Mutating a minibinder against a DUF5753 domain-containing protein from Pseudonocardiales

Target sequence: MPGILQTGEYARALLQRSGTVPDNEIEDRVAARLARQSLFSRDHPARFTFYLHEFVLRLPVGGPAVMSDQLHHLLRMAMRPYLTLRVVPATFGAHAGSAGSFTLMEFAEFKPVAYLESETSSLFLEKPVETAAYQHVLAALAESTLREGESRELIATLATELYADREDHDDRA

Starting binder: MSEEEKEKLEKFVENAKELAEGAFAASDNPSLFGTNIDELDAVLRFIDENKDELFEFFQKTGSSSALLEYIILTMVEGDPLQ

Co-folded model of the target and the binder:
Amino acid sequence: MPGILQTGEYARALLQRSGTVPDNEIEDRVAARLARQSLFSRDHPARFTFYLHEFVLRLPVGGPAVMSDQLHHLLRMAMRPYLTLRVVPATFGAHAGSAGSFTLMEFAEFKPVAYLESETSSLFLEKPVETAAYQHVLAALAESTLREGESRELIATLATELYADREDHDDRA
Amino acid sequence: MSEEEKEKLEKFVENAKELAEGAFAASDNPSLFGTNIDELDAVLRFIDENKDELFEFFQKTGSSSALLEYIILTMVEGDPLQ
């Protein structure tokens, strides 16, 4: 889940599990991720396209209540005209993004730039052979990923079927 | 400066700001580009205030990553224009 799409509780739960973030830094890290969402409130925001794997939506980060709120947040974000959200179905396989998550930035005048991040480092790739490889990955994703409407329907379905209110489930004591 | 040169500079500034915003949006963890919106706003102001020097730097290097690194290191270590 890209940090800019995360709710505060989702981000907190994820950072608590990371093992690389000291407990006393978690709240500052959560605040930093939430601050990135202010980019969506700027005049003439950039256009964002997100490809989210279905498995990301099925992993119960922070438990059912946190995930339900996270999925409903995605549905609200997807209503914005400058934001496209598409779900990579589990049946697609593990081909796209096999080297881990990445961001491809495209510009009117600058050459494309691919950005990769691990927990402890970041990398900018701008050589034409490198960015062309990521452009090819995105073209393949664009052909086989669920359309926006189908993606919103799946997110809504998962929010209801996997993460509904706890009181309705048979794990009651 | 010709109209064509003015347009190139304006496009450079626009693209440099988009690069900074894109890197900020894509970074989930502490990195070279900082962790909050105030740092991004400082970078965007620095681009506006130093556009001619940054444009010259970019023309010589041809590298977007070098451009961002130069901006951030210059801001951390002090103002190179003073």
């Amino acid at each position: 889940m890209p940090g800019i799409l995360q709710t505060g509780e989702y981000a907190r739960a994820l950072l608590q599990r990371s093992g690389t973030v000291p407990d006393n830094e978690i709240e500052d890290r959560v605040a930093a991720r939430l601050a990135r969402q202010s980019l969506f409130s700027r005049d003439h925001p950039a256009r964002f396209t997100f490809y989210l794997h279905e498995f990301v939506l099925r992993l119960p980060v922070g438990g059912p209540a946190v995930m339900s709120d996270q999925l409903h947040h995605l549905l609200r974000m997807a209503m914005r005209p400058y934001l496209t959200l598409r779900v990579v179905p589990a049946t697609f396989g593990a081909h796209a993004g096999s080297a881990g998550s990445f961001t491809l930035m495209e510009f009117a005048e600058f050459k494309p730039v691919a950005y990769l991040e691990s927990e402890t480092s970041s990398l900018f790739l701008e050589k034409p052979v490198e960015t062309a490889a990521y452009q090819h990955v995105l073209a393949a994703l664009a052909e086989s990923t669920l359309r926006e409407g189908e993606s919103r329907e799946l997110i809504a379905t998962l929010a209801t079927e996997l993460y509904a209110d706890r009181e309705d489930h048979d794990d009651r004591a | 400066m010709s109209e064509e040169e003015k347009e190139k500079l304006e496009k450079f500034v626009e693209n440099a700001k988009e690069l900074a915003e894109g890197a900020f949006a894509a970074s989930d963890n502490p990195s070279l580009f900082g962790t909050n919106i105030d740092e991004l706003d400082a970078v965007l102001r620095f681009i506006d205030e130093n556009k001619d020097e940054l444009f010259e730097f970019f023309q010589k290097t041809g590298s977007s990553s070098a451009l961002l690194e130069y901006i951030i290191l210059t801001m951390v270590e002090g103002d190179p224009l003073q």

All structures here were modelled, so every effect on binding is a prediction rather than a measurement.

1. With S64P, predicted affinity was higher. Near the start of the binder's third helix, serine had made a backbone hydrogen bond to target E126. Proline gave that up and settled against target F110, K111 and V113. Its rigid, nonpolar ring probably suited both the helix start and this largely hydrophobic patch. The variant became the parent sequence.

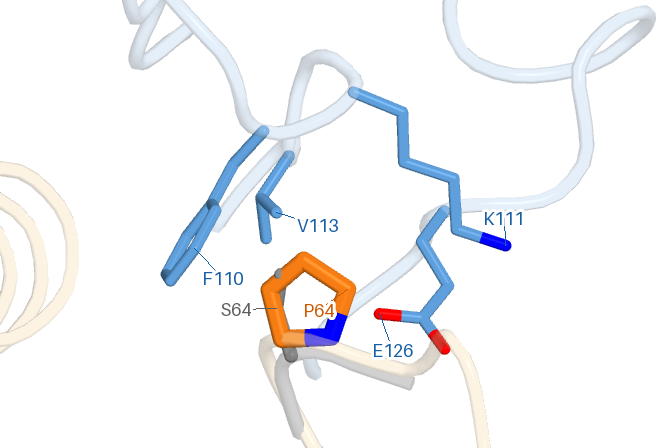
S64P beside target F110, K111, V113 and E126, with the old side chain gray, the new one orange and target residues blue. The close-ups each come from a single predicted structure, whose polar contacts are dashed; the discussion ignores those that don't recur across predictions.

2. E18D left predicted affinity about the same. The shorter acid, in the first helix, still lay against target F107, suggesting that glutamate's extra reach mattered little. The parent sequence was kept.

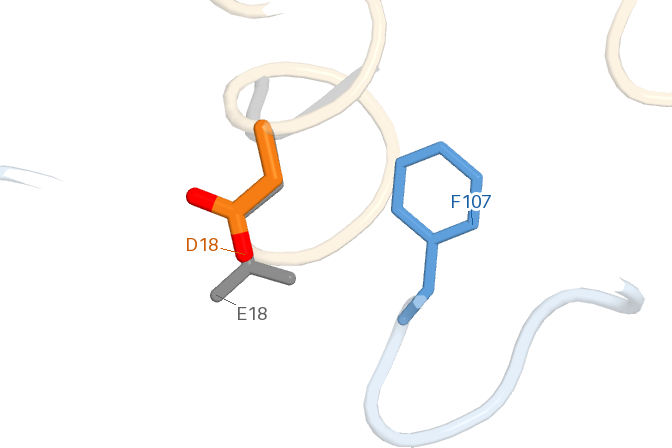
E18D beside target F107.

3. K11R/A26L/L40R/F58L was expected to be a much weaker binder and was dropped. Binder R11 gained a salt bridge to target E109, but R40 brought positive charge near target R42. Both new leucines kept their predecessors' partners, yet binder A25 lost target F48, and S27 and D28 lost hydrogen bonds. Leucine at 26 may have crowded target T103 and Y115, disturbing its neighbors.

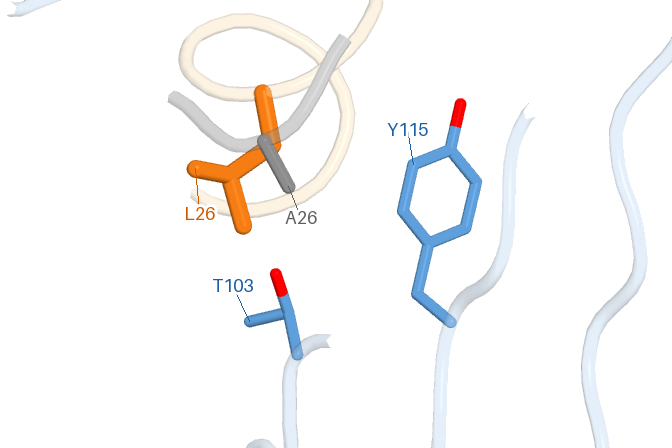
A26L against target T103 and Y115.

4. I37P made no appreciable difference to predicted affinity and was not kept. This loop isoleucine had rested on target S38 and R42, whereas proline only grazed A35 and S38. Binder F24 picked up target A35, perhaps compensating.

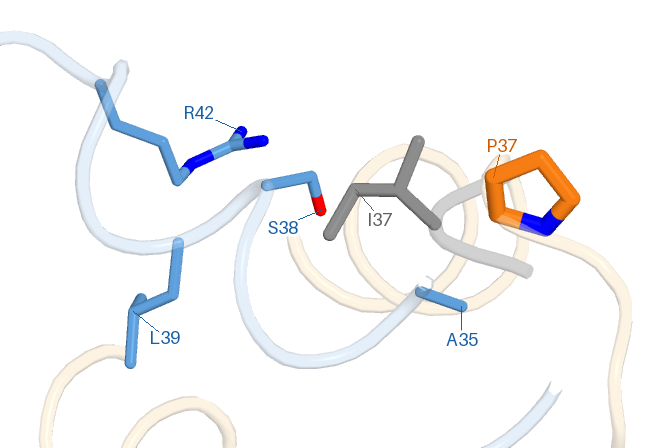
I37P near target A35, S38, L39 and R42.

5. N29R/T35V/L40I/S65V was expected to be a stronger binder. Binder V65 traded serine's side-chain hydrogen bond to target E126 for wider packing across V113, F124 and E126, keeping the backbone bond. Binder I40 reached target L39, while V35 lost steady contact. The loop arginine lay along target E117 and T120 and bonded to the E119 backbone, despite the target's own R29 nearby. Binder E21 also gained a salt bridge to target R42. Better nonpolar packing plausibly helped, though no mutation could be credited alone. All four entered the parent sequence.

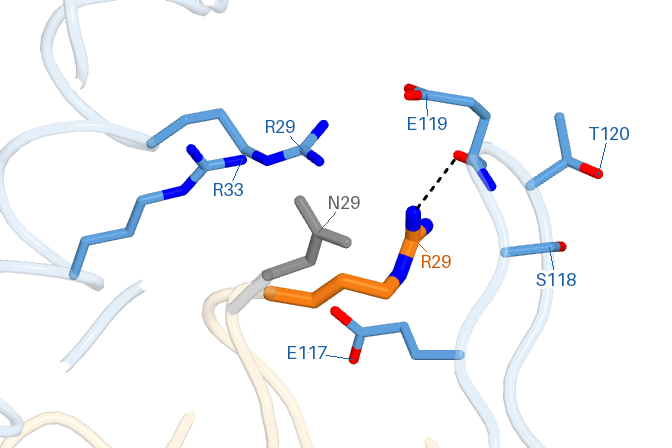
N29R among target R29, R33, E117, S118, E119 and T120.

6. For L19F/D28F/P64L/V65D, predicted affinity was far lower, and the variant was discarded. No reliable binding pose emerged, so the new contacts were unknown. Possible causes included a charge at binder 65, where valine had covered target V113 and F124, and removal of the aspartate that had bonded to the target G3 backbone.

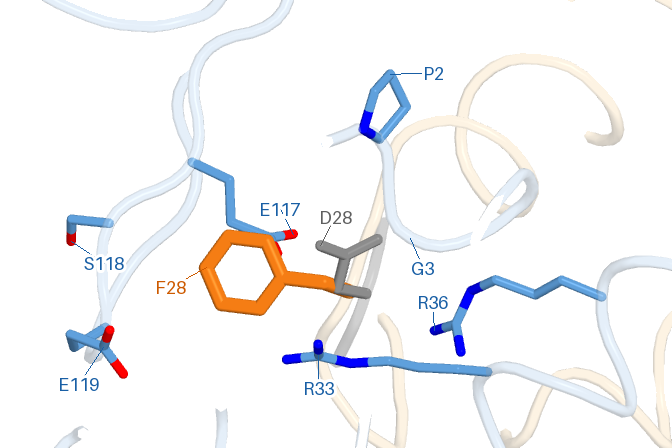
D28F with target G3, R33, R36 and E117.

7. E21Y/R29I/I40V/L67A also gave much lower predicted affinity and was set aside. Binder Y21 spread over target L39, A46 and F48 but lost the R42 salt bridge. Binder I29 lacked the bond to target E119, while V40 still touched target L39. Alanine at 67 no longer reached target F110, and binder P64 and V65 lost contacts too, suggesting that the third helix had loosened.

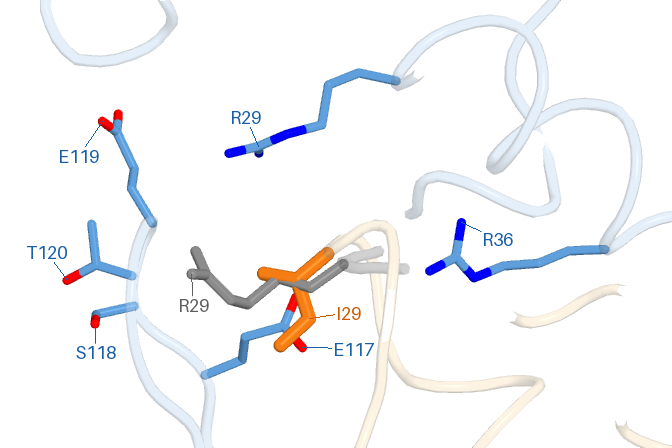
R29I near target R36, E117, E119 and T120.

8. Predicted affinity held roughly level with E18D/R29G/F58Y/E69K, and the parent sequence stayed. Binder D18 and Y58 kept their partners, target F107 and F110, and position 69 had no steady contact either way. Glycine at 29 retained only the backbone bond to target R36, so the arginine side chain appeared dispensable, at least in this combination.

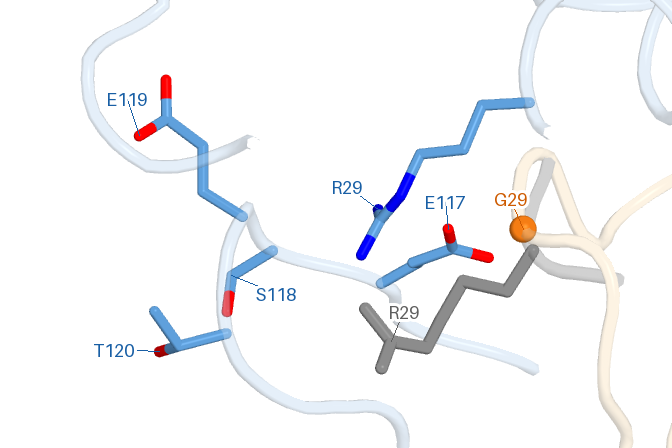
R29G near target R29, E117, E119 and T120.

9. N15Y/S27Y/D28W/L67M was expected to bind far more weakly and was not retained. In the first helix, binder N15 had hydrogen-bonded to the backbone of target A108, E109 and F110; tyrosine offered only packing. The loop aromatics found new contacts, Y27 with target R33 and W28 with target Y115 and F124, but the bonds to target G3 and E117 disappeared. Binder M67 lost target F110. Added bulk apparently could not replace precise polar contacts.

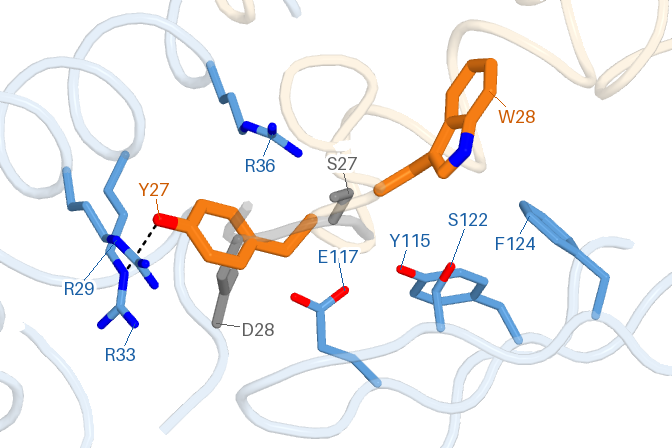
S27Y and D28W among target R33, R36, Y115, E117 and F124.

10. A16L/E21R/F24Y/D41L lowered predicted affinity, so it went no further. Binder E21 and D41 had both formed salt bridges with target R42. Both bridges vanished, and R21 set a like charge beside that arginine, a likely source of the loss. Binder L16 gained packing on target F110, while Y24 kept target R36 and L39 but lost A35.

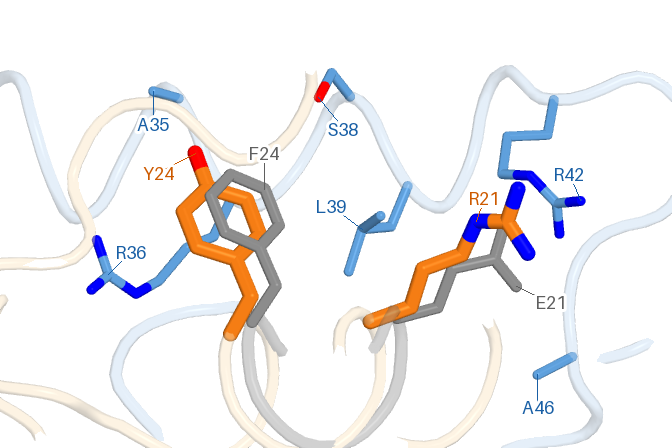
F24Y and E21R near target A35, R36, L39 and R42.

11. With E18A/G22R/F24L/I37P, predicted affinity was essentially unchanged, and the parent sequence stood. Binder L24 kept only its packing on target R36. However, R22 stretched across target M105 and F107 to bond with the E106 backbone, where glycine had made almost no contact. Binder A18 still met target F107, and P37 touched target A31. Gains and losses may have cancelled.

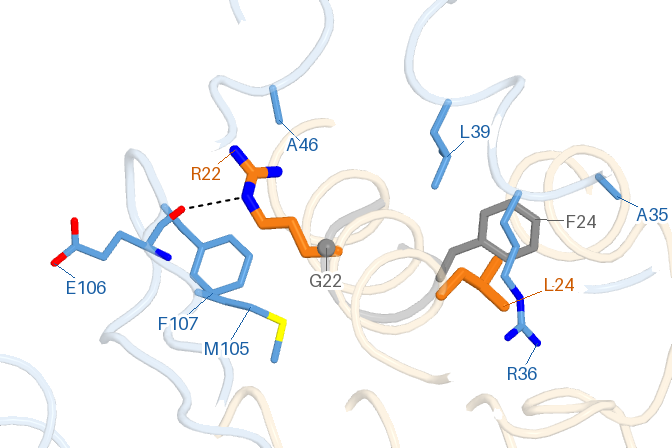
F24L and G22R with target R36, L39, M105, E106 and F107.

12. P64Y alone was expected to be a much weaker binder and was rejected. Tyrosine kept proline's partners, target F110, K111 and V113, and added hydrogen bonds to K111 and E126, although binder V65 lost target V113. These contacts hardly explained so large a drop. Proline's compact shape and backbone restraint may have mattered more than extra bonds.

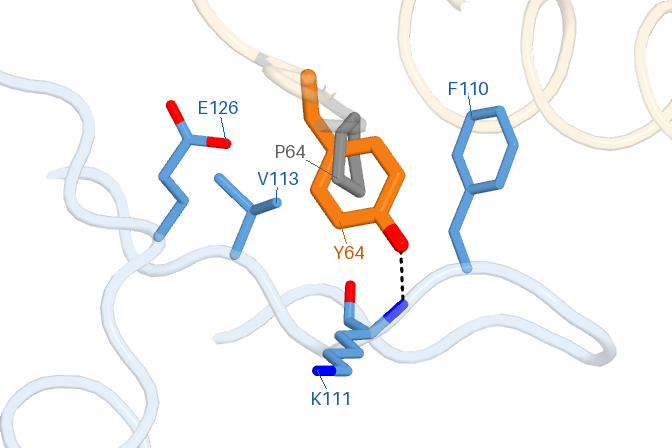
P64Y beside target F110, K111, V113 and E126.

13. Predicted affinity was lower for A16V/E21S/A23L/S27V, which was not carried forward. Binder S21 lost the salt bridge to target R42, and V27 lacked a hydroxyl for target E117. Binder V16 gained target F110 and L23 stayed on target F124, but L19 and F24 lost contacts. The larger side chains may have shifted the first helix.

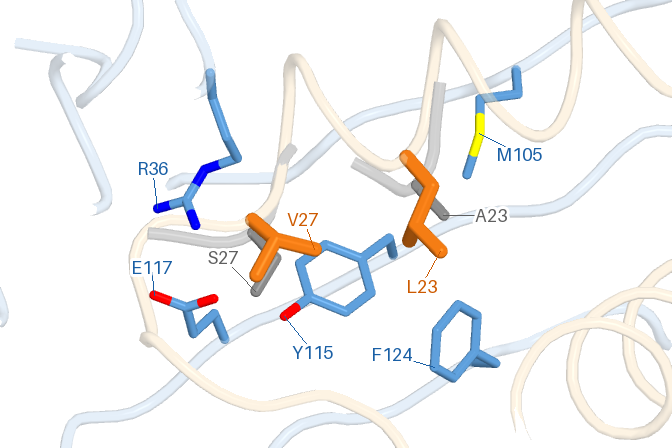
S27V and A23L near target R36, Y115, E117 and F124.

14. L19I/F24Q/R29P/F33H brought a steep fall in predicted affinity and was abandoned. The complex could not be modelled with confidence. In the parent sequence, binder L19 had covered target F107 and F110, F24 had covered target A35, R36 and L39, and F33 had met target F124. Making both phenylalanines more polar while stiffening the loop may have disrupted too much at once.

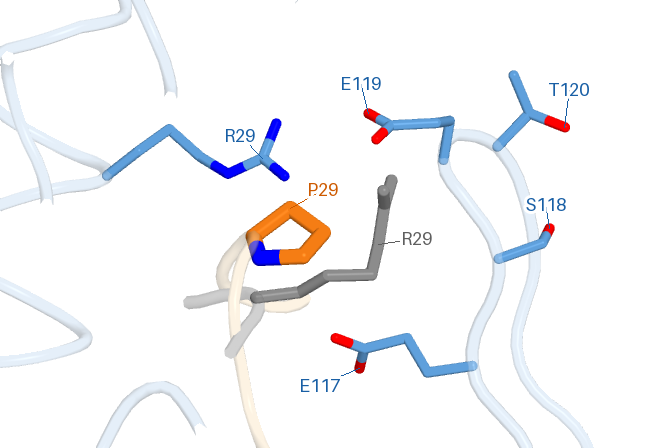
R29P, overlaid on the parent sequence's pose, near target R29, E117, E119 and T120.

15. N15K/E21D/D28E/L44M was expected to be a far weaker binder and was not adopted. The acid swaps looked mild: binder D21 kept its bridge to target R42, and E28 added one to target R33. Binder M44 remained peripheral. Lysine at 15, like tyrosine earlier, lost the bonds to the target's 108–110 backbone, making it the leading suspect.

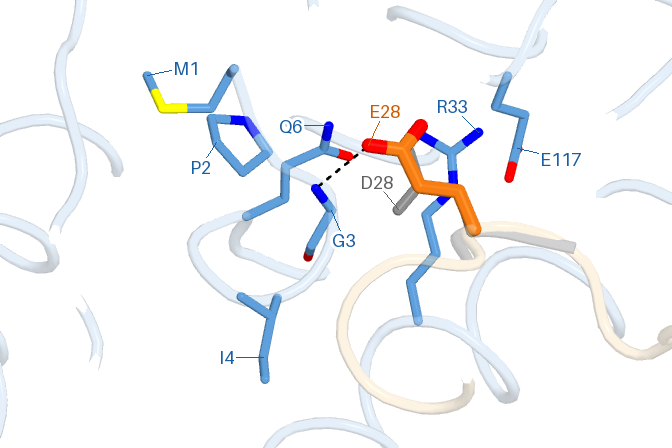
D28E with target G3, R33 and E117.

16. L81A had no clear effect on predicted affinity, and the parent sequence was retained. Neither residue, near the binder's C terminus, made steady contact with the target.

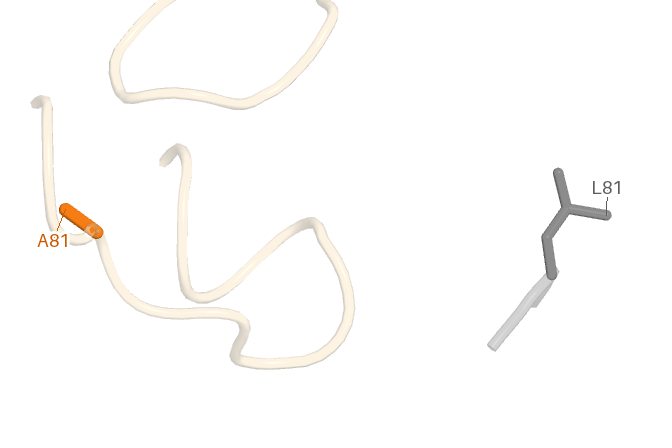
L81A, with the old binder overlaid on the new pose and no target residue close enough to draw.

17. F12W/R29K/D41E/L67F gave far lower predicted affinity despite its conservative look, and was dropped. Binder W12 still touched target F110, E41 still paired with target R42, and K29 bonded to the backbone of target S118 instead of E119. Binder F67 lost target F110, as alanine and methionine had, hinting that leucine's particular shape mattered.

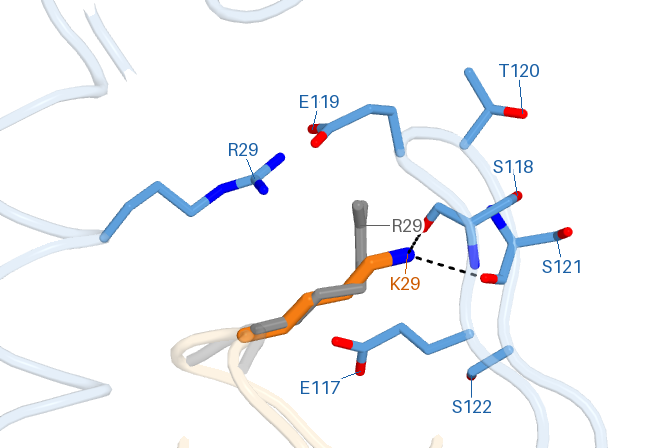
R29K near target E117, S118, E119 and T120.

18. For E18S/S27R/L44F/P64D, predicted affinity was much lower, and the parent sequence remained. Binder S18 kept target F107, but R27 lost the bond to target E117 and placed positive charge beside target R36. Binder F44 leaned on target R42, which lost its bridge to binder E21. Aspartate at 64 made the same extra bonds as tyrosine had. Repulsion and the loss of proline probably both contributed.

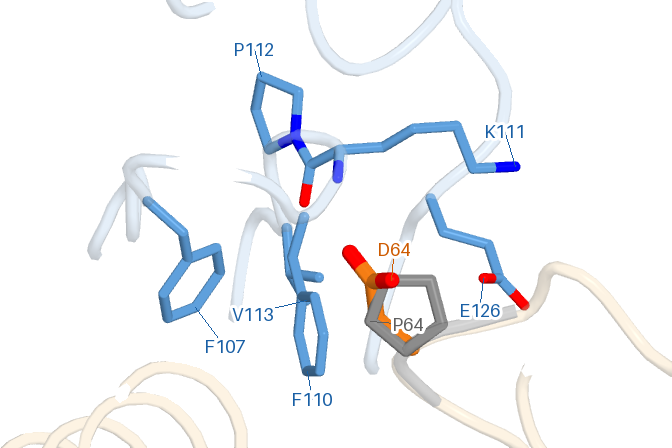
P64D beside target F110, K111, V113 and E126.

The best design came from trial 5 and carried N29R/T35V/L40I/S64P/S65V. It was expected to be a much stronger binder than the start, with a confidently modelled interface.

Final binder: MSEEEKEKLEKFVENAKELAEGAFAASDRPSLFGVNIDEIDAVLRFIDENKDELFEFFQKTGSPVALLEYIILTMVEGDPLQ

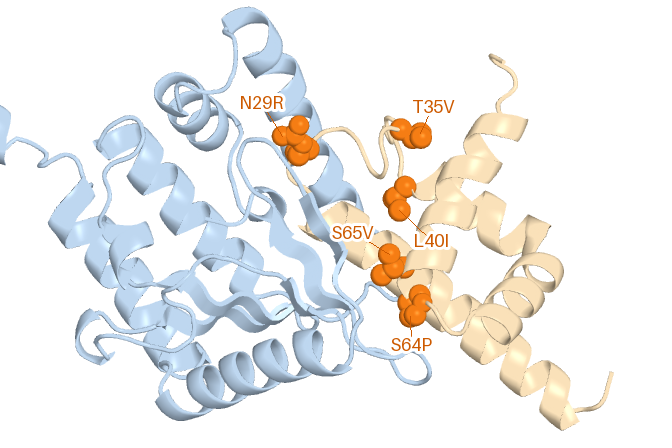
The final complex, with the target pale blue, the binder pale orange and side chains that differ from the start as orange spheres.

The predictions favored closely fitted nonpolar side chains over the target's exposed aromatics. Binder F12, L19, F58, P64 and L67 surrounded target F110, while A23, F33, V65 and L68 covered target F124, and small A26 met target T103 and Y115. Proline at 64 had the firmest support, from single mutations. Leucine at 67 and valine at 65 were also favored, though tested only in combinations.

Among polar residues, also judged from combined mutations, the models preferred asparagine at binder 15 for the target's 108–110 backbone, serine at 27 for target E117, aspartate at 28 for target G3, and acids at 21 and 41 for target R42. Binder 18, 29, 37 and 81 tolerated some change. The predictions argued against positive charge beside target R36 or R42, bulky residues at binder 26–28, and giving up proline at 64 for extra hydrogen bonds.